The target was an ABM domain-containing protein, or one domain of it, with the sequence: MTATNASSGPGFAVLYRWRLHSGSESAFIEAWSKVSGLLRSERGSLGSRLHRGADGLWYSYAQWPSAEARDVAFALGSVDPVASAQMAKAVSERFPEIVLDPVADFMLPMGADGS

The starting design was a minibinder of 94 residues: MPAGLTPAQEREFTRLLKAVLTVLRLAEEGGHNVELALSLFRHQVEFFEEIGLEELAEEARRAIREIESGNVTPEEFVEIVRRVAEAVEEAARQ

The two are predicted to dock like this:
Amino acid sequence: MTATNASSGPGFAVLYRWRLHSGSESAFIEAWSKVSGLLRSERGSLGSRLHRGADGLWYSYAQWPSAEARDVAFALGSVDPVASAQMAKAVSERFPEIVLDPVADFMLPMGADGS
Amino acid sequence: MPAGLTPAQEREFTRLLKAVLTVLRLAEEGGHNVELALSLFRHQVEFFEEIGLEELAEEARRAIREIESGNVTPEEFVEIVRRVAEAVEEAARQ
Repeated sequence: MTATNASSGPGFAVLYRWRLHSGSESAFIEAWSKVSGLLRSERGSLGSRLHRGADGLWYSYAQWPSAEARDVAFALGSVDPVASAQMAKAVSERFPEIVLDPVADFMLPMGADGS
Repeated sequence: MPAGLTPAQEREFTRLLKAVLTVLRLAEEGGHNVELALSLFRHQVEFFEEIGLEELAEEARRAIREIESGNVTPEEFVEIVRRVAEAVEEAARQ
């Protein structure tokens, strides 16, 4: 149990963007979910959400305590090299990330046991 | 920099030094990211053993044991991370 996680909001948010090969959506979702879960349980991620965009791209909104914490987490290598490779195989094009500075938050909270 | 490292090993050593200094700075600011610190220390153990820096590997192993075995306060967590960071930083200055 960390002493500060209840008082910390996401200090850093980022939007990752991909185009997927047609037909690879289920494989991508599965691999992305495995990687994202491990980032949360092992590398200090504050969570992420995957979206299918109306523009045909796929978006992952991710939150971290800081950009530096995210950079350290990725510098340690993939949490699951097999799943990371499966994600990469599904991707036809990767776009530059968009860094977001959280300035206000009116999102509905997670369920009481799911935070 | 410890003697006898290849250029690739020097890059990895430098990367791990920057990482632990970053984790320390975050911890000092109240960001006690235990999972990230443990992952970093496990990486350090593996790397330092591989290149023969056993004293540094032992410091990282001790840090892992201390964090995993007890009720570590925020202040104790910072001190554990600082101790490892200082050891790696001292080795880098050689």

The site on the target comprised two helical stretches, Arg40 to Arg43 and Glu68 to Leu76, and the loop residues Gly44, Pro65 and Ser66. Within it, Ala69, Val72, Ala73, Ala75 and Leu76 formed a nonpolar patch. The binder covered this patch with Arg15, Ala19, Thr22, Val23 and Leu26 from its first helix and Leu36, Leu40 and His43 from its second. Every structure here was computed, and binding was judged from those predictions without any measurement.

The first mutant changed binder histidine 32 to phenylalanine and glutamate 35 to lysine. His32, in a loop, had no lasting contact with the target, and Glu35, on the second helix, only grazed target Ser41, Glu42 and Gly44. The pair gave a predicted gain, and the mutant became the current lead. Lys35 hydrogen-bonded to the backbone of target Arg40 and rested against Ser41, while binder Arg15 gained a hydrogen bond to the backbone of target Ala75. Phe32 made no steady contact. Lysine can donate a hydrogen bond to a backbone carbonyl, as glutamate cannot, but the contributions of the two changes were not separated.

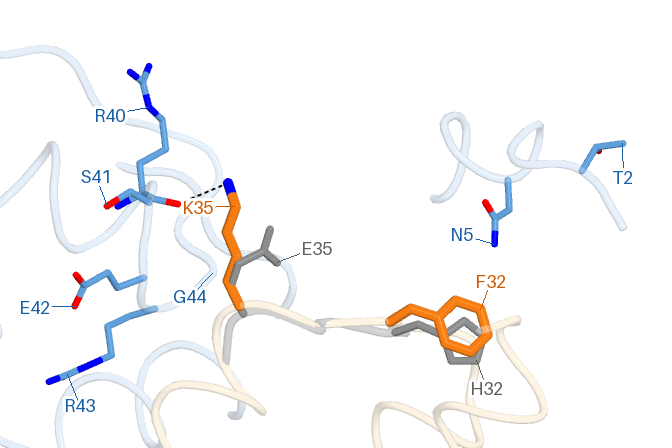
Glutamate 35 to lysine and histidine 32 to phenylalanine, with old side chains in gray, new ones in orange and target residues, including Arg40 and Ser41, in blue. Here and below, any dashes link polar atoms that lie close in one sampled model; a bond that most other predictions lack is treated as absent in the text.

Binder leucine 26, which lay on the first helix against target Glu68 and Ala69, was changed to valine. This mutant was predicted to bind far more weakly than the current lead and was set aside. It could not be placed reliably on the target. Valine is shorter and less at home in a helix, so it may have failed to span the gap.

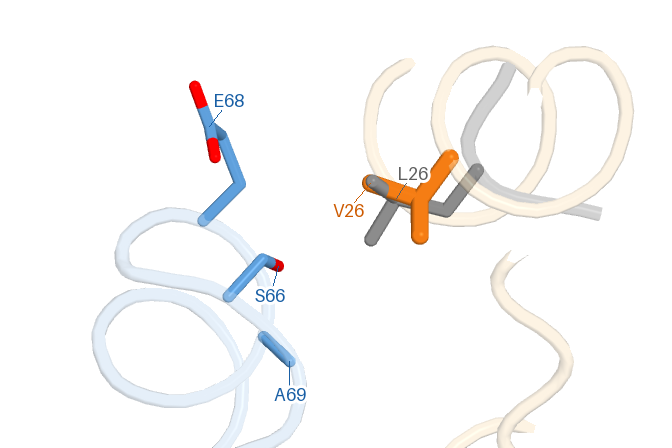
Leucine 26 to valine, with target Ser66, Glu68 and Ala69.

Changing binder lysine 35 to tyrosine replaced the side chain that reached the backbone of target Arg40 and touched Ser41. A large predicted loss followed, and lysine stayed. No dependable complex emerged, perhaps because a rigid ring could not follow the path of the flexible lysine chain.

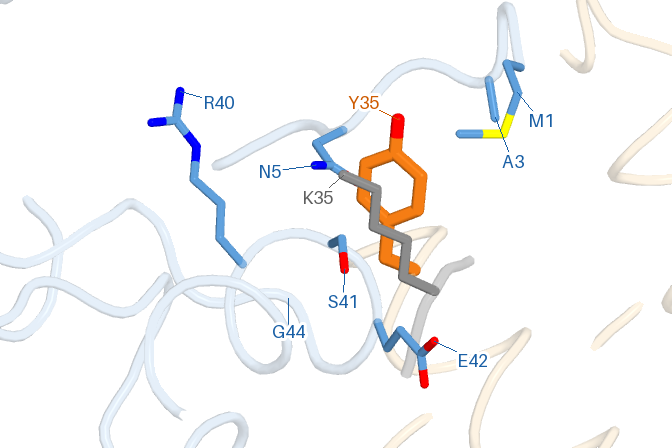
Lysine 35 to tyrosine, with target Arg40, Ser41 and Glu42.

Another mutant changed binder lysine 35 to glutamine and glutamate 75 to arginine. Lys35 engaged target Arg40 and Ser41, whereas Glu75, on the binder's fourth helix, had no steady partner. The modelled interaction got weaker, and neither change was kept. Gln35 leaned on target Glu42 without the backbone hydrogen bond, binder Ser39 packed against target Arg43, and binder Arg75 made no lasting contact. The missing bond was a plausible cause, although position 75 could also have contributed.

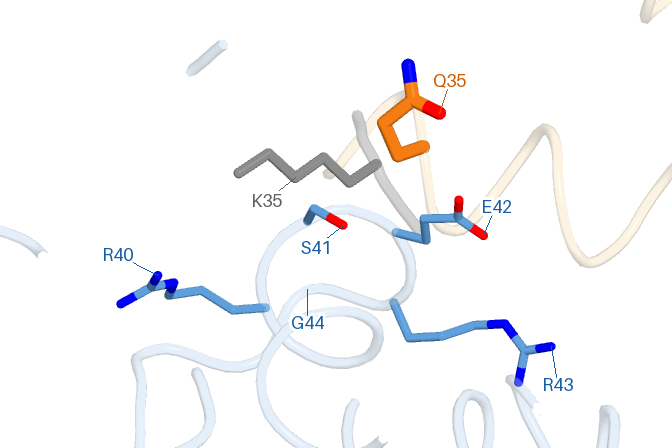
Lysine 35 to glutamine, with target Arg40 through Gly44.

Binder asparagine 33, a loop residue that brushed target Pro65 and Ala69, was changed to isoleucine. The change was predicted to be tolerated, with no clear benefit, and was not carried forward. Ile33 only skimmed target Ala69, probably burying too little surface for its nonpolar character to matter.

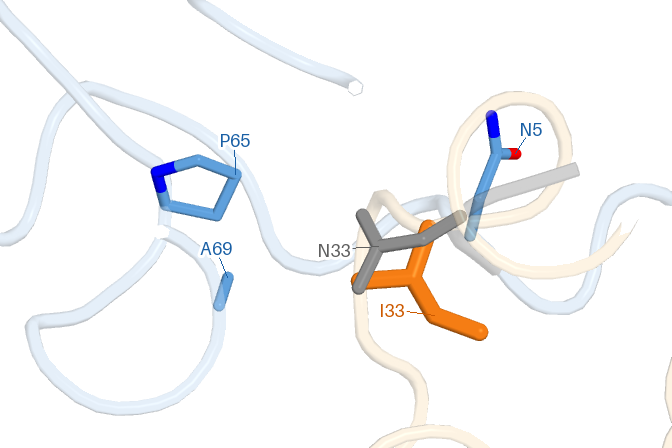
Asparagine 33 to isoleucine, with target Pro65 and Ala69.

Binder lysine 35, the partner of target Arg40 and Ser41, was next changed to arginine. This was expected to reduce affinity greatly, so the current lead stood. Arg35 hydrogen-bonded to the backbone of target Ser41 instead and lay against Ser41 and Glu42. The binder shifted, and its Leu36 lost contact with target Ala69. Positive charge alone was apparently insufficient, and the broader guanidinium group may have found its bond at the expense of nearby packing.

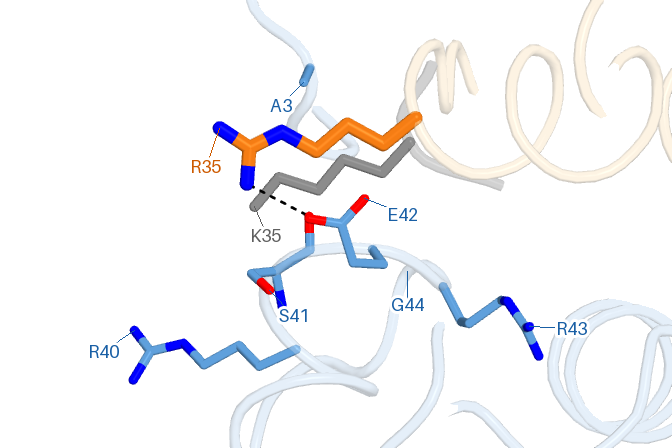
Lysine 35 to arginine, with target Arg40 through Gly44.

Binder threonine 22 to lysine was combined with histidine 43 to phenylalanine. Thr22 had touched target Val72, and His43 had touched target Leu76. The combination was predicted to be severely damaging and was dropped. With no trustworthy arrangement of the two proteins, the cause remained open. Lysine may have put a charge against nonpolar Val72, or phenylalanine may have fitted poorly where a smaller, polar ring had been.

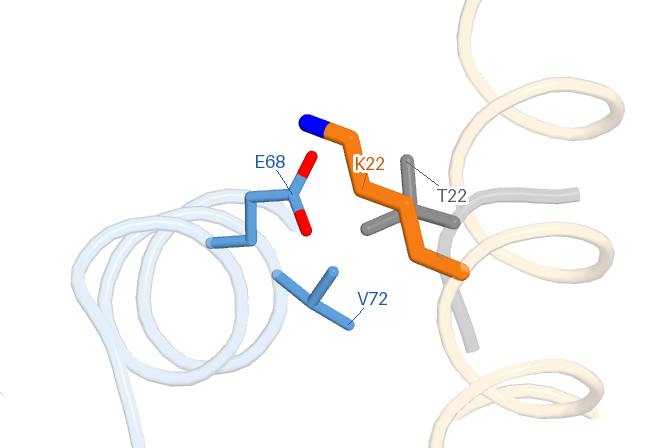
Threonine 22 to lysine, with target Glu68 and Val72.

The next mutant changed binder lysine 35 to glutamate and leucine 36 to glutamine. Lys35 contacted target Arg40 and Ser41, while Leu36 nestled among target Arg43, Ala69, Val72 and Ala73, bridging both helical stretches. The result was a large predicted loss, and both changes were discarded. The binding geometry was left uncertain. Removing a hydrogen-bond donor and placing an amide on the nonpolar patch could each have been costly.

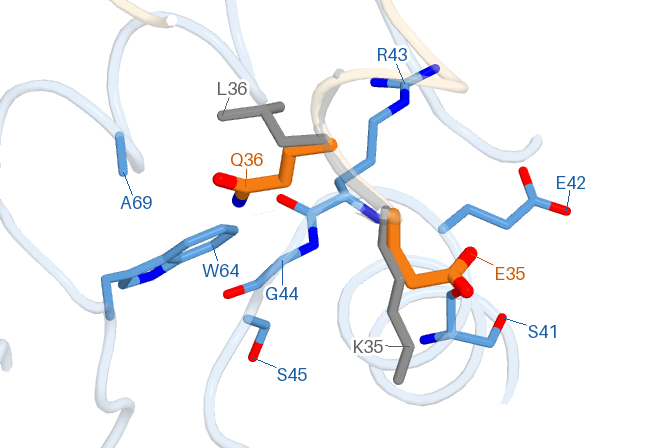
Leucine 36 to glutamine and lysine 35 to glutamate, overlaid on the earlier design's pose, with target Ser41, Arg43 and Ala69.

Binder leucine 40, which met target Leu76 from the second helix, was changed to arginine. The modelled interaction became much weaker, and leucine was retained. The mutant found no convincing position on the target. Two leucines can shield each other from water, and a long, charged side chain probably spoiled that pairing.

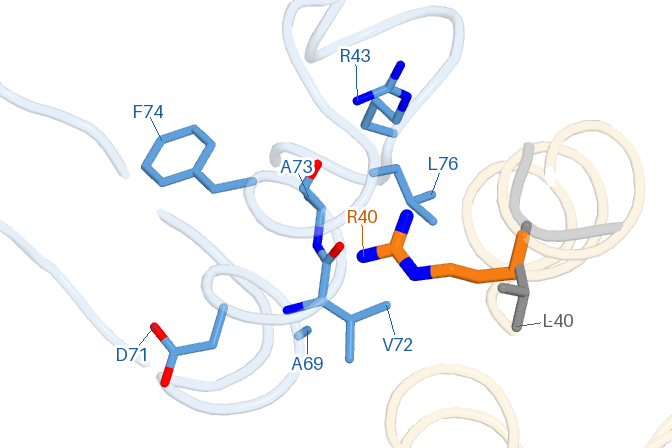
Leucine 40 to arginine, overlaid on the earlier design's pose, with target Val72, Ala73 and Leu76.

Binder leucine 36 to tyrosine altered the residue seated among target Arg43, Ala69, Val72 and Ala73. The mutant was predicted to bind much more weakly and was not kept. Its contacts could not be assigned with confidence, but a space suited to leucine plausibly had no room for an aromatic ring and its hydroxyl.

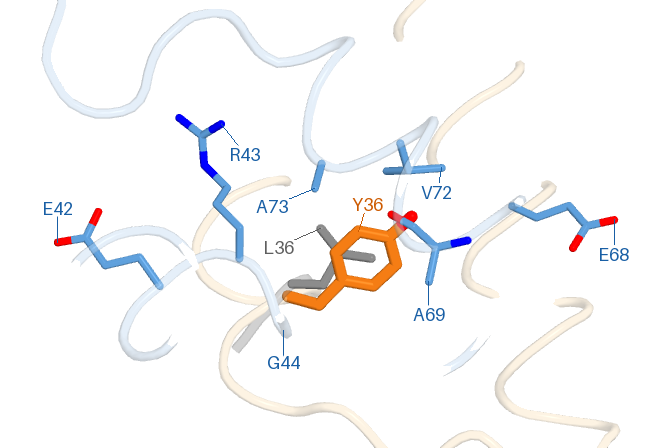
Leucine 36 to tyrosine, overlaid on the earlier design's pose, with target Arg43, Ala69, Val72 and Ala73.

Binder arginine 15 to tyrosine was paired with serine 39 to aspartate. Arg15 had lain against target Ala75 and bonded to its backbone, while Ser39, on the second helix, had hydrogen-bonded to target Arg43. Together the changes were expected to reduce affinity sharply, and the current lead was unchanged. No reliable complex was obtained. Tyrosine may have missed the backbone bond, or aspartate, though complementary to target Arg43, may have been repelled by neighbouring Glu42.

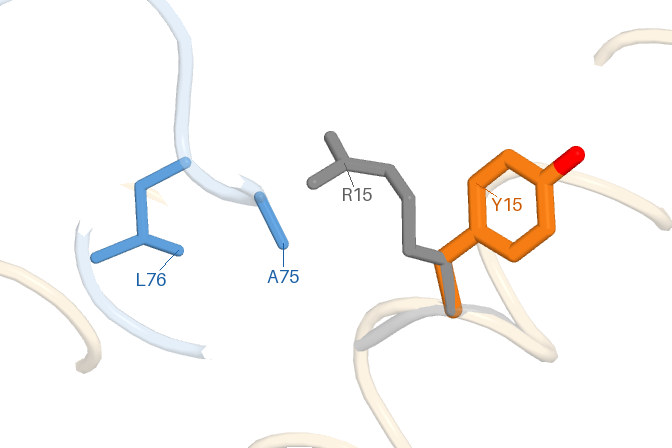
Arginine 15 to tyrosine, overlaid on the earlier design's pose, with target Ala75 and Leu76.

Binder serine 39, the hydrogen-bond partner of target Arg43, was then changed on its own to histidine. This was predicted to be highly damaging and was rejected. The mutant had no well-defined placement. Histidine can form hydrogen bonds too, so the bulk of its ring was the likelier difficulty.

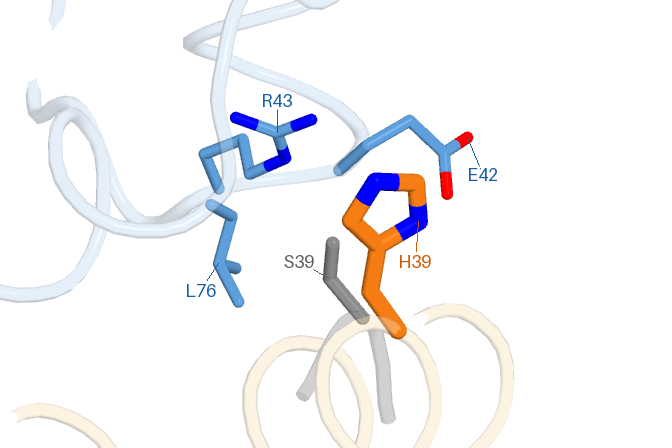
Serine 39 to histidine, with target Glu42, Arg43 and Leu76.

Binder serine 39 to isoleucine exchanged the same partner of target Arg43 for a branched hydrocarbon. The predicted loss was again large, and serine remained. The model offered no firm contacts to inspect, but isoleucine both lacks a hydroxyl and takes up more room, either of which could have mattered beside this polar stretch.

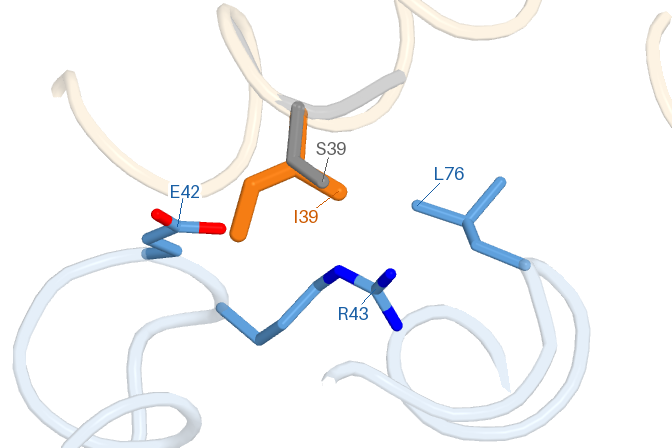
Serine 39 to isoleucine, overlaid on the earlier design's pose, with target Glu42, Arg43 and Leu76.

Binder asparagine 33 to isoleucine was tried together with leucine 36 to glutamate. Asn33 had lightly touched target Pro65 and Ala69, and Leu36 had filled the space between target Arg43 and the nonpolar patch. The modelled interaction got far weaker, and the pair was abandoned. No credible binding mode remained. Because Ile33 alone had been tolerated, Glu36 was the probable cause, since burying a carboxylate against alanine and valine strips it of water.

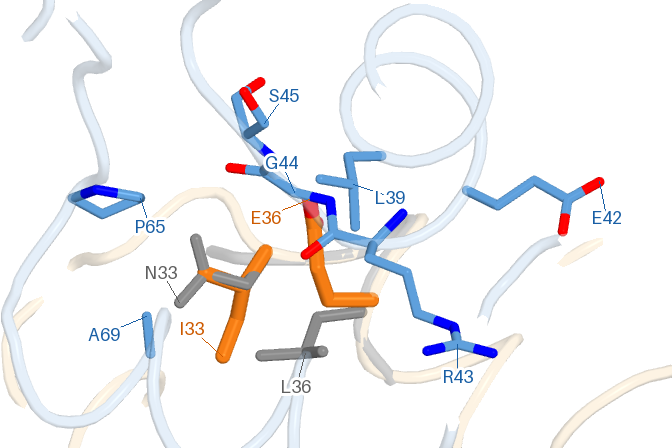
Leucine 36 to glutamate and asparagine 33 to isoleucine, overlaid on the earlier design's pose, with target Arg43, Pro65 and Ala69.

Binder arginine 15, which touched target Ala75 and hydrogen-bonded to its backbone, was changed to lysine. This mutant was predicted to bind more tightly and became the current lead, with Phe32 and Lys35 retained. Lys15 preserved both contacts, while binder Ser39 lost its hydrogen bond to target Arg43. The contacts did not explain the gain.

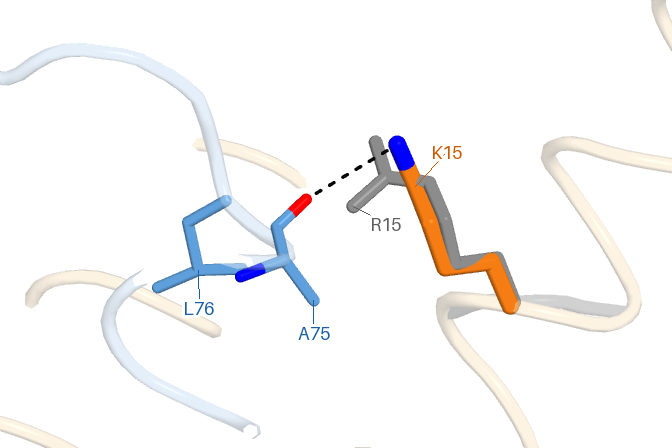
Arginine 15 to lysine, with target Ala75 and Leu76.

In this lead, binder serine 39 hydrogen-bonded to the backbone of target Glu42, and it was changed to asparagine. The change brought a large predicted loss and was not adopted. The complex could not be modelled with confidence. Every replacement tried here was bigger than serine, which suggested a gap too tight even for a modest polar side chain.

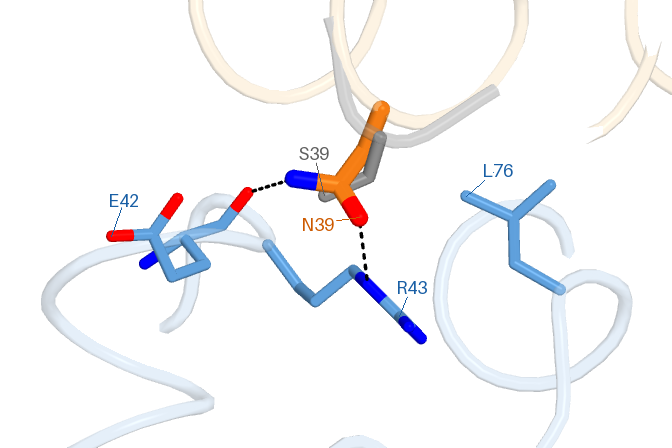
Serine 39 to asparagine, with target Glu42, Arg43 and Leu76.

Binder glycine 31, a loop residue without a steady target contact, was changed to glutamate. The change was expected to enhance affinity greatly and joined the current lead. Glu31 lay against target Pro65 and hydrogen-bonded to Ser66. Its methylene groups probably suited the proline ring while its carboxylate accepted the bond, extending the interface where glycine had no side chain to offer.

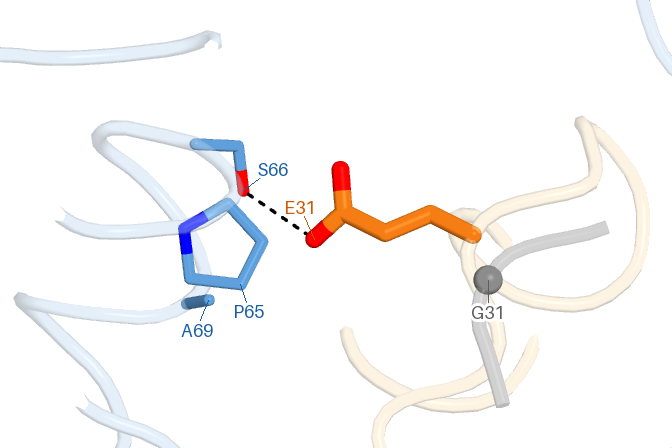
Glycine 31 to glutamate, with target Pro65, Ser66 and Ala69.

Binder leucine 40, in contact with target Leu76, was changed to methionine. Predicted binding was essentially unchanged, and the current lead kept leucine. Met40 still met target Leu76, although binder Ala19 lost its contact with target Val72. Unlike arginine, methionine is nonpolar and close to leucine in size, which likely allowed it to serve the same role.

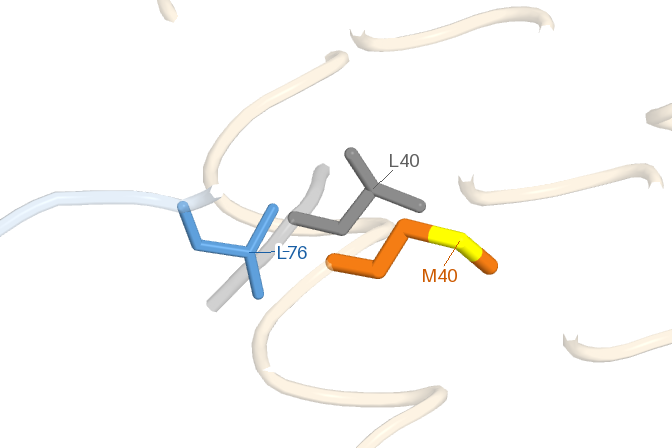
Leucine 40 to methionine, with target Leu76.

The best design overall carried arginine 15 to lysine, glycine 31 to glutamate, histidine 32 to phenylalanine and glutamate 35 to lysine. It had a confidently modelled interface and was predicted to bind far more tightly than the starting design.

Its sequence was: MPAGLTPAQEREFTKLLKAVLTVLRLAEEGEFNVKLALSLFRHQVEFFEEIGLEELAEEARRAIREIESGNVTPEEFVEIVRRVAEAVEEAARQ

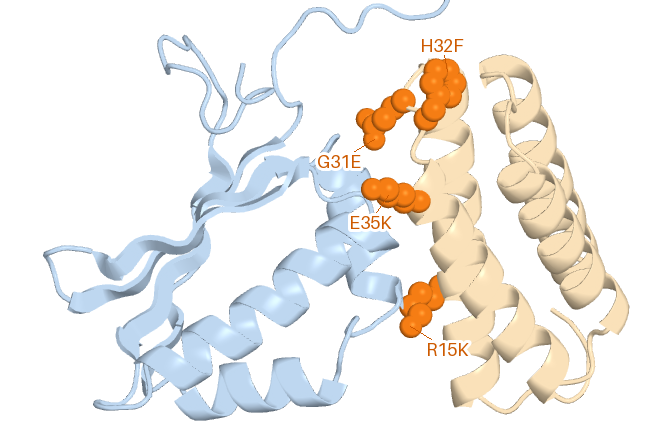
The whole final complex, with the target in pale blue, the binder in pale orange and side chains that differ from the start as orange spheres.

Against this target, the predictions favored a closely fitted nonpolar centre. Binder Leu36 sat among target Arg43, Ala69, Val72 and Ala73, binder Leu26 reached target Glu68 and Ala69, and leucine or methionine at binder position 40 covered target Leu76. Binder Ala19 and Thr22 met target Val72, while binder His43 touched target Leu76 and bonded to its backbone, though none of these three was changed alone.

Around that centre, they favored polar side chains of suitable reach. These were binder Lys15 for the backbone of target Ala75, Lys35 for the backbone of target Arg40, the small Ser39 for the backbone of target Glu42, and Glu31 for target Pro65 and Ser66. Binder Arg25 also formed a salt bridge with target Glu68, whose contribution was untested. The predictions argued against shortening binder Leu26, placing an aromatic or charged group at position 36, introducing arginine at 40, enlarging Ser39, or replacing Lys35, even with a residue of the same charge.